The binder covers a surface of β-strands and adjoining loops on an N-acetyltransferase from an Acholeplasmataceae bacterium, where nonpolar side chains lie among polar and charged ones. It is a nanobody, numbered here sequentially along its chain. All structures and effects on binding are computed estimates that no experiment has tested.

Target sequence: MIKIQHQMISYELDEKVVGFITFPLIKDGVVNINQTFTHTSHRGKGIAKELMDALYIHLKENNLKAVLNCSYAVKYFERYEEKKDVLA

Starting nanobody: QVQLQESGGGLVQAGGSLRLSCAASAAMSSIFQIGWYRQAPGKERAAAAAAFINGNTSAADSVKGRFTISRDNAKNTVYLQMNSLKPEDTAVYYCAALYKSYGYTRYWGQGTQVTVSS

Modelled complex:
Amino acid sequence: MIKIQHQMISYELDEKVVGFITFPLIKDGVVNINQTFTHTSHRGKGIAKELMDALYIHLKENNLKAVLNCSYAVKYFERYEEKKDVLA
Amino acid sequence: QVQLQESGGGLVQAGGSLRLSCAASAAMSSIFQIGWYRQAPGKERAAAAAAFINGNTSAADSVKGRFTISRDNAKNTVYLQMNSLKPEDTAVYYCAALYKSYGYTRYWGQGTQVTVSS
């Protein structure tokens, strides 16, 4: 289950968080996507992409822009250039 | 096994204040995120406020400016200062911690009741 709470989007299985992305607010309307994590037991299953896809929708729905400070996020937006509308 | 113990709940009149405490059995340096969630009758449990290991804090829009989260690493305790309380803040408040040293496992307290009368 994907949950968005307190500047963090997480993929949770019961009490275990098997993947997350943090996006702390750095000023009004702008977040910093600065950390990703995927548990070793769930690597190669597309969890990081699922989280970033959901985060993109969240940013759009809340009129938020993002700066990128993690390598996965940089690669994601290089691959999905049509989604750069949320980048500050 | 991690244990979280909440305290400080109770009955308070609207406009009043309460301070909730959550004591953790493991070191705060092992906690990636710790915070408060609340569940009002007939509603899903929702995030209220949280603190991250790097010092960043956040609060839900409904409580922003009224609730402040802080931590005391020496006591392994996190506090939720709740000011300007409203009847809609009535809920069971749960402390929850996400421990990085346990593979990012979330542990929950038992909950403490907060009741705000009009």

The nanobody's CDR1 and CDR2 loops lie over the target's His6, Gln7, Met8, Phe20, Thr22 and Gln35. CDR3 makes backbone hydrogen bonds with target Glu15 and Val17, and its Tyr104 rests against Phe20 and Phe37. Each mutant is compared with the baseline, the best design so far.

S58E, in CDR2, gives a large predicted loss. Ser58 hydrogen-bonds to target His6 and sits against Gln7, whereas the mutant cannot be placed reliably on the target. A long, charged side chain probably fits this close approach poorly.

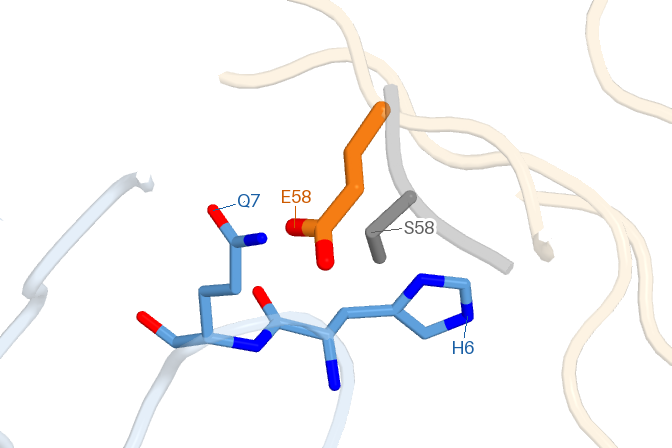
S58E beside target His6 and Gln7, with the old side chain gray, the new one orange and target residues blue. Only one of the repeated predictions is pictured each time, with dashes for its possible hydrogen bonds; some don't hold up in repeat predictions, and the text doesn't count them.

F52Y, also in CDR2, ranks far worse. Phe52 lies against target Met8, and adding a hydroxyl leaves the binding geometry uncertain. The polar group may lack room or a partner at this nonpolar contact.

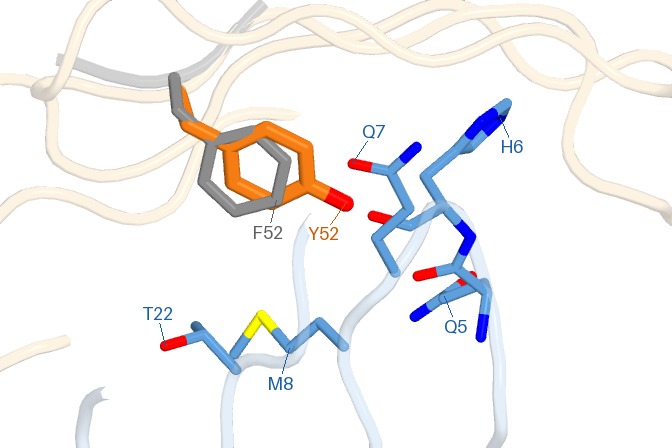
F52Y overlaid on the baseline pose, near target Met8 and Thr22.

Y102E, in CDR3, is expected to hurt. Tyr102 only grazes target Lys16, yet the mutant has no dependable placement. So light a contact does not explain the loss.

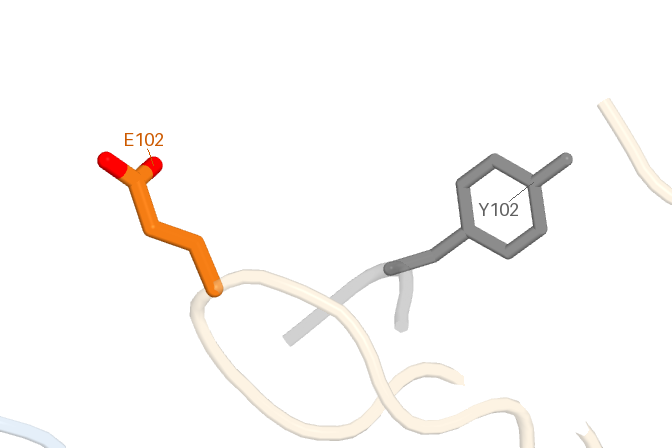
Y102E overlaid on the baseline pose, with no target residue close enough to draw.

Together, F52N, S58Y, G103S and R106L are predicted to be very damaging. They alter the contacts with target Met8 and His6, enlarge a CDR3 glycine and remove Arg106's salt bridge to target Glu12. No clear complex emerges, and no single mutation can be blamed.

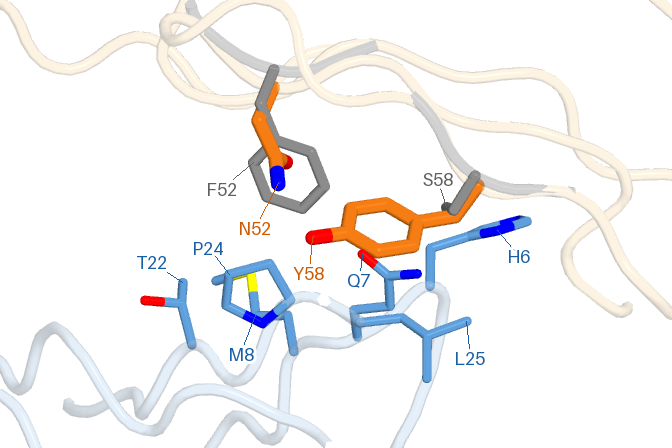
S58Y and F52N overlaid on the baseline pose, near target His6, Gln7 and Met8.

The CDR3 combination G103L, Y104G, T105S and R106S brings a large predicted loss, with no settled binding mode. It removes the ring that meets target Phe20 and Phe37, trims the side chain against Glu15 and gives up the salt bridge. Glycine at 104 might also loosen the backbone that pairs with target Val17.

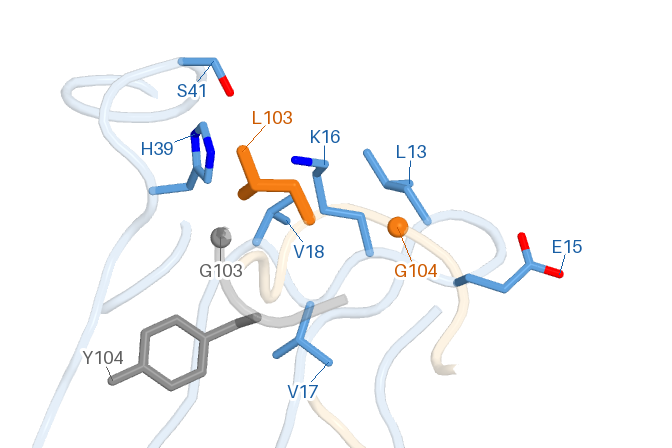
Y104G and G103L overlaid on the baseline pose, near target Glu15, Lys16 and Val17.

R106V alone ranks far worse. Arg106 holds target Glu12 through its side chain and Glu15 through its backbone. Valine could in principle keep the backbone bond, but it offers no charge, and the mutant's position is unresolved.

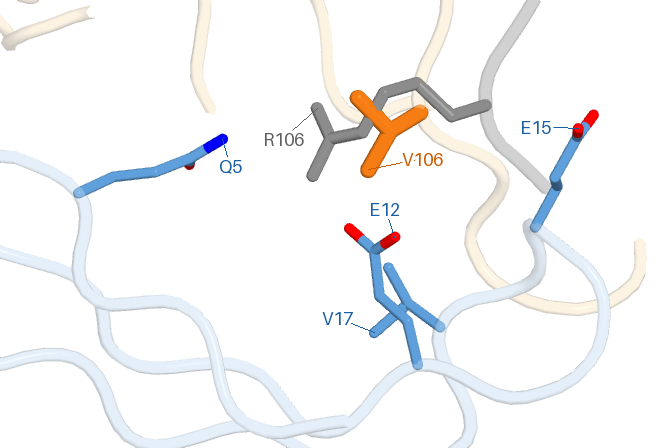
R106V near target Glu12, Glu15 and Val17.

R106K is likewise expected to hurt badly. Lysine retains the positive charge, yet no reliable complex forms in the model. Pairing with target Glu12 may therefore depend on arginine's longer reach or its flat guanidinium group, which donates several hydrogen bonds.

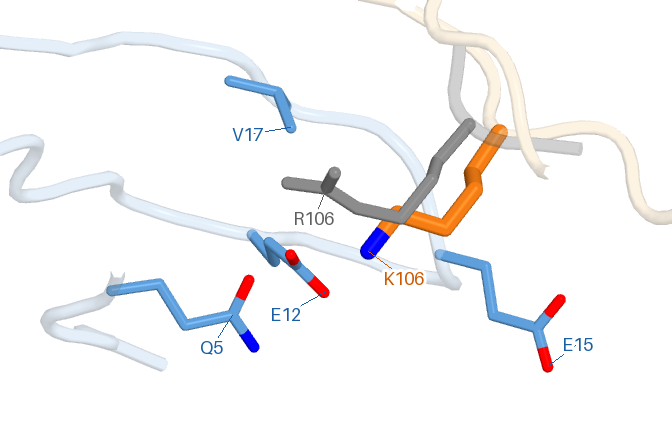
R106K near target Glu12, Glu15 and Val17.

For A59Y, in CDR2, the predicted loss is large. Ala59 has no consistent contact with the target, so no lost interaction explains the mutant's uncertain placement. The bulky ring might disturb the neighboring loop.

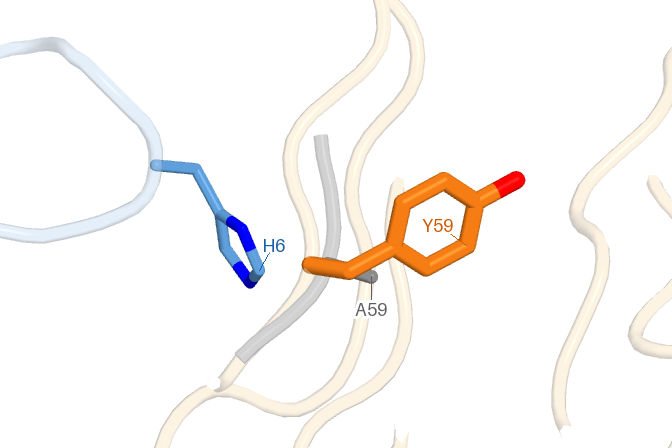
A59Y overlaid on the baseline pose, near target His6.

F32H, in CDR1, is predicted to be strongly damaging. Phe32 nestles among target Met8, Phe20, Thr22 and Gln35, while the histidine mutant finds no convincing fit. A smaller, more polar ring probably suits this largely nonpolar patch less well.

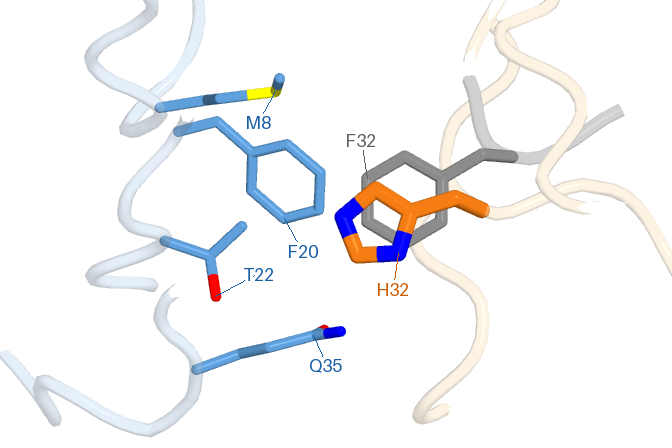
F32H among target Met8, Phe20, Thr22 and Gln35.

R106Q ranks far worse, again without a trustworthy placement. Glutamine can donate hydrogen bonds but cannot form the salt bridge to target Glu12. Taken with valine and lysine, this suggests that both the charge and the shape of arginine matter.

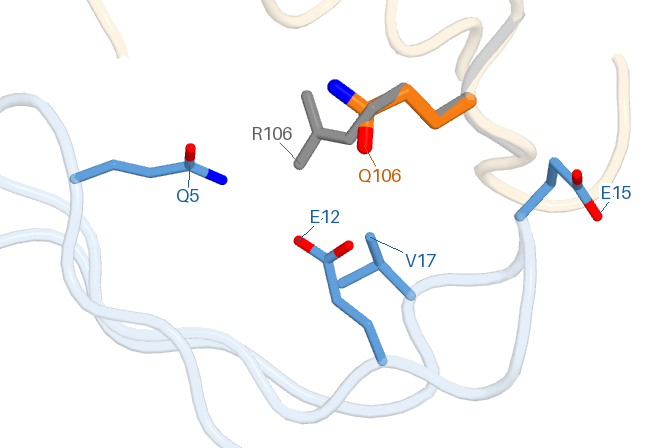
R106Q overlaid on the baseline pose, near target Glu12 and Glu15.

Combining N54D, S58A, Y102E and G103F yields a predicted gain, and this mutant becomes the baseline. In CDR2, Asp54 now brushes target Asn34, Ala58 stays against His6 and Gln7 without serine's hydrogen bond, and the unchanged Asn56 reaches Pro24. In CDR3, Glu102 makes a backbone hydrogen bond to target His39, and Phe103 rests on Lys16 and His39, which glycine scarcely reached. The credit cannot be divided, but Y102E hurt alone, so its effect seems to depend on the accompanying mutations.

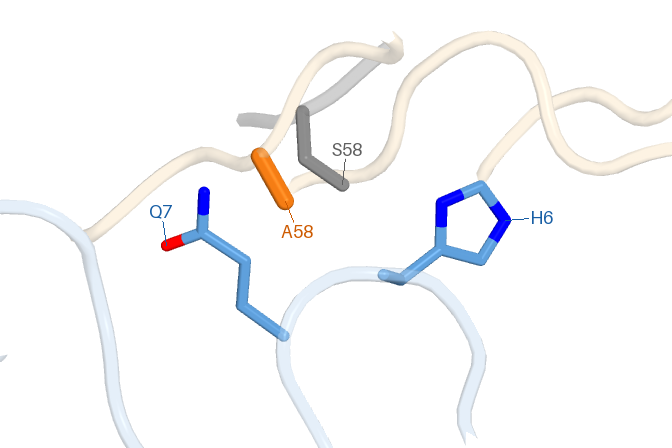
S58A beside target His6 and Gln7.

A50Y, in CDR2, ranks worse. Like alanine, tyrosine touches target His6, and it adds a contact with Gln5 and a hydrogen bond to the His6 backbone. Nanobody Thr57 and Ala60 gain contacts too, but Gln33, Tyr37 and Ala47 all lose His6. The large ring appears to displace an arrangement worth more than what it adds.

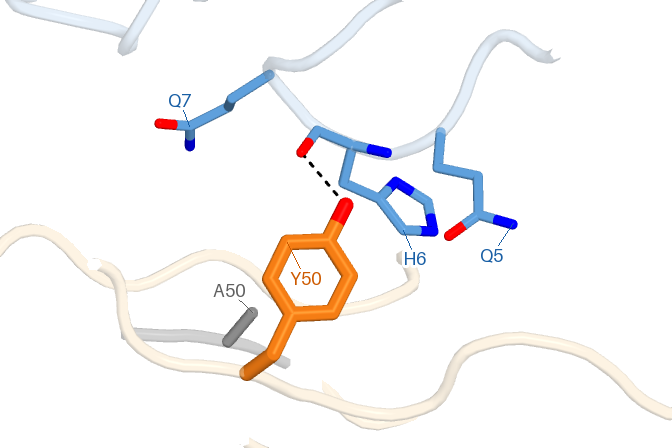
A50Y beside target Gln5, His6 and Gln7.

F103Y is predicted to be tolerated, ranking about level with the baseline, which keeps phenylalanine. Either ring lies against target Lys16 and His39. The hydroxyl presumably has room here, unlike at position 52.

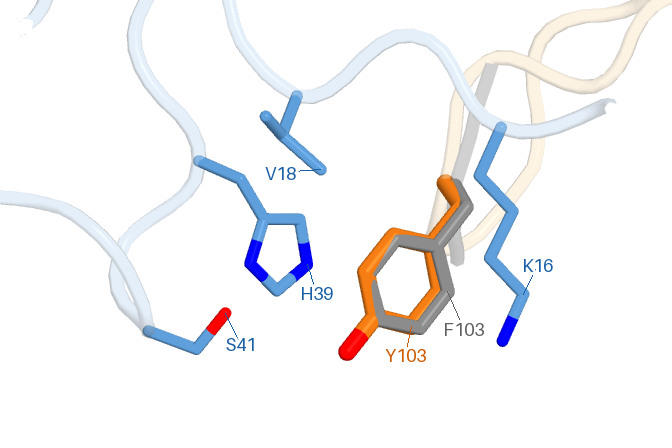
F103Y near target Lys16 and His39.

Q33H, in CDR1, incurs a large predicted loss. Gln33 touches target His6, but with histidine in its place the complex is poorly defined. A rigid polar ring may be unable to adapt to the target's own imidazole.

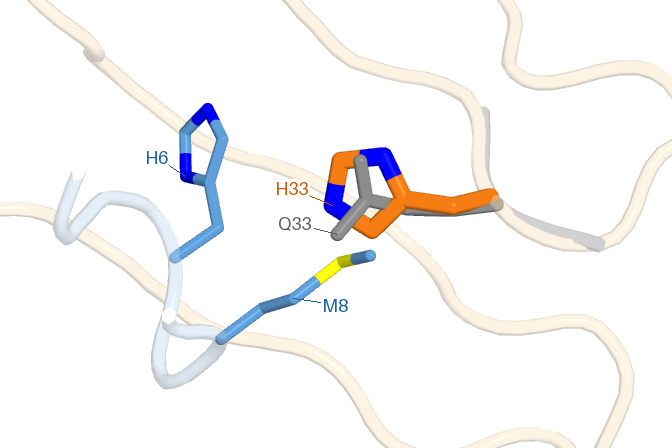
Q33H near target His6 and Met8.

Q33L is expected to help and is carried forward. Leucine keeps the contact with target His6, perhaps giving its ring a better nonpolar surface than glutamine or histidine does. Elsewhere, framework Trp108 gains a hydrogen bond to target Glu15, while Phe32 loses touch with Met8.

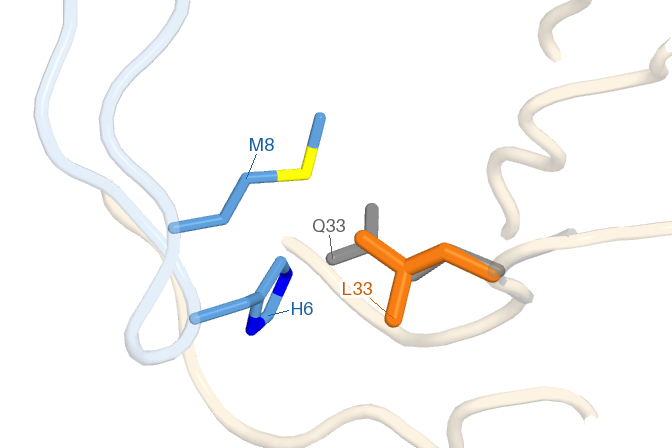
Q33L near target His6 and Met8.

Restoring serine with A58S produces a predicted loss. Both residues sit against target His6 and Gln7, and although nanobody Phe32 regains Met8, serine does not recover its original hydrogen bond. Covering a hydroxyl without a partner is costly, which may explain why alanine is favored in this background.

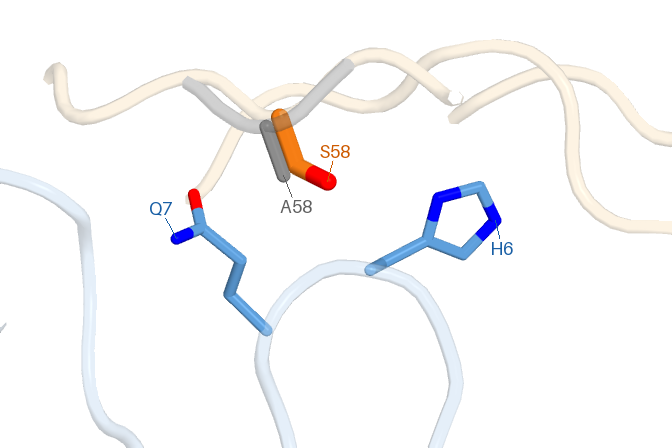
A58S beside target His6 and Gln7.

The mutant carrying L33S, A50E, N56I and A58N ranks far worse and has no well-defined placement. It replaces nonpolar side chains around target His6 with polar or charged ones and alters the contact with Pro24. Disruption around His6 is a plausible cause, though the mutations are not separated.

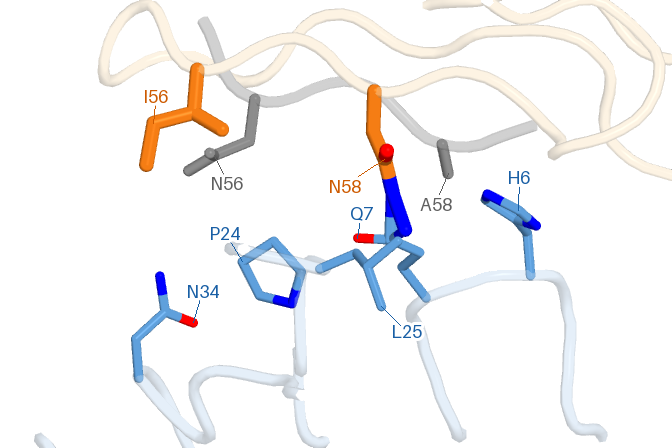
A58N and N56I near target His6, Gln7 and Pro24.

S101G, in CDR3, is predicted to be advantageous and joins the baseline. Neither residue contacts the target consistently, so the contacts offer no explanation. Glycine may let the loop turn with less strain.

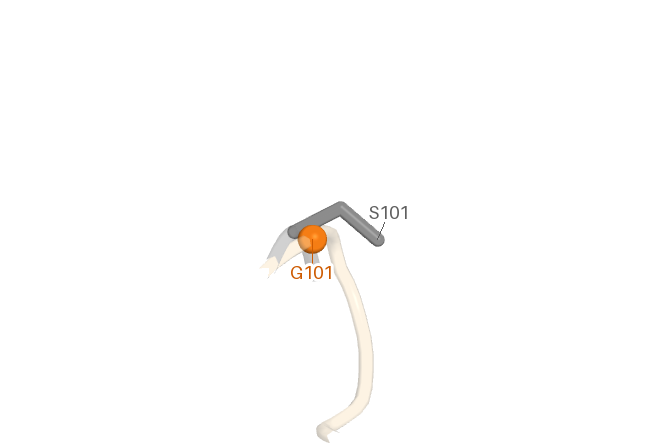
S101G, with no target residue close enough to draw.

The best design carries Q33L, N54D, S58A, S101G, Y102E and G103F. It ranks far better than the starting nanobody, and its interface is predicted with confidence.

Final nanobody: QVQLQESGGGLVQAGGSLRLSCAASAAMSSIFLIGWYRQAPGKERAAAAAAFIDGNTAAADSVKGRFTISRDNAKNTVYLQMNSLKPEDTAVYYCAALYKGEFYTRYWGQGTQVTVSS

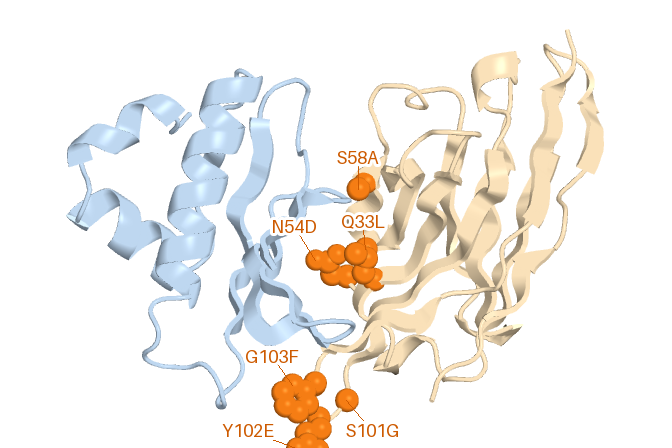
The final complex, with the target pale blue, the nanobody pale orange and mutated side chains as orange spheres.

Against this target, the predictions favor a nonpolar surround for His6, with leucine at nanobody position 33 and small alanines at 50 and 58. They favor phenylalanine at 32 and 52 for the patch formed by target Met8, Phe20 and Thr22. In CDR3, they favor arginine at 106 for target Glu12, accept phenylalanine or tyrosine at 103 against Lys16 and His39, and prefer glycine to serine at 101. Tyr104 and the backbone bonds to target Glu15 and Val17 persist from start to finish and appear worth keeping, although Tyr104 is never changed alone. The changes to avoid are added bulk or charge around target His6, tyrosine at nanobody position 59, more polar rings at 32 and 52, and replacement of Arg106, even by lysine.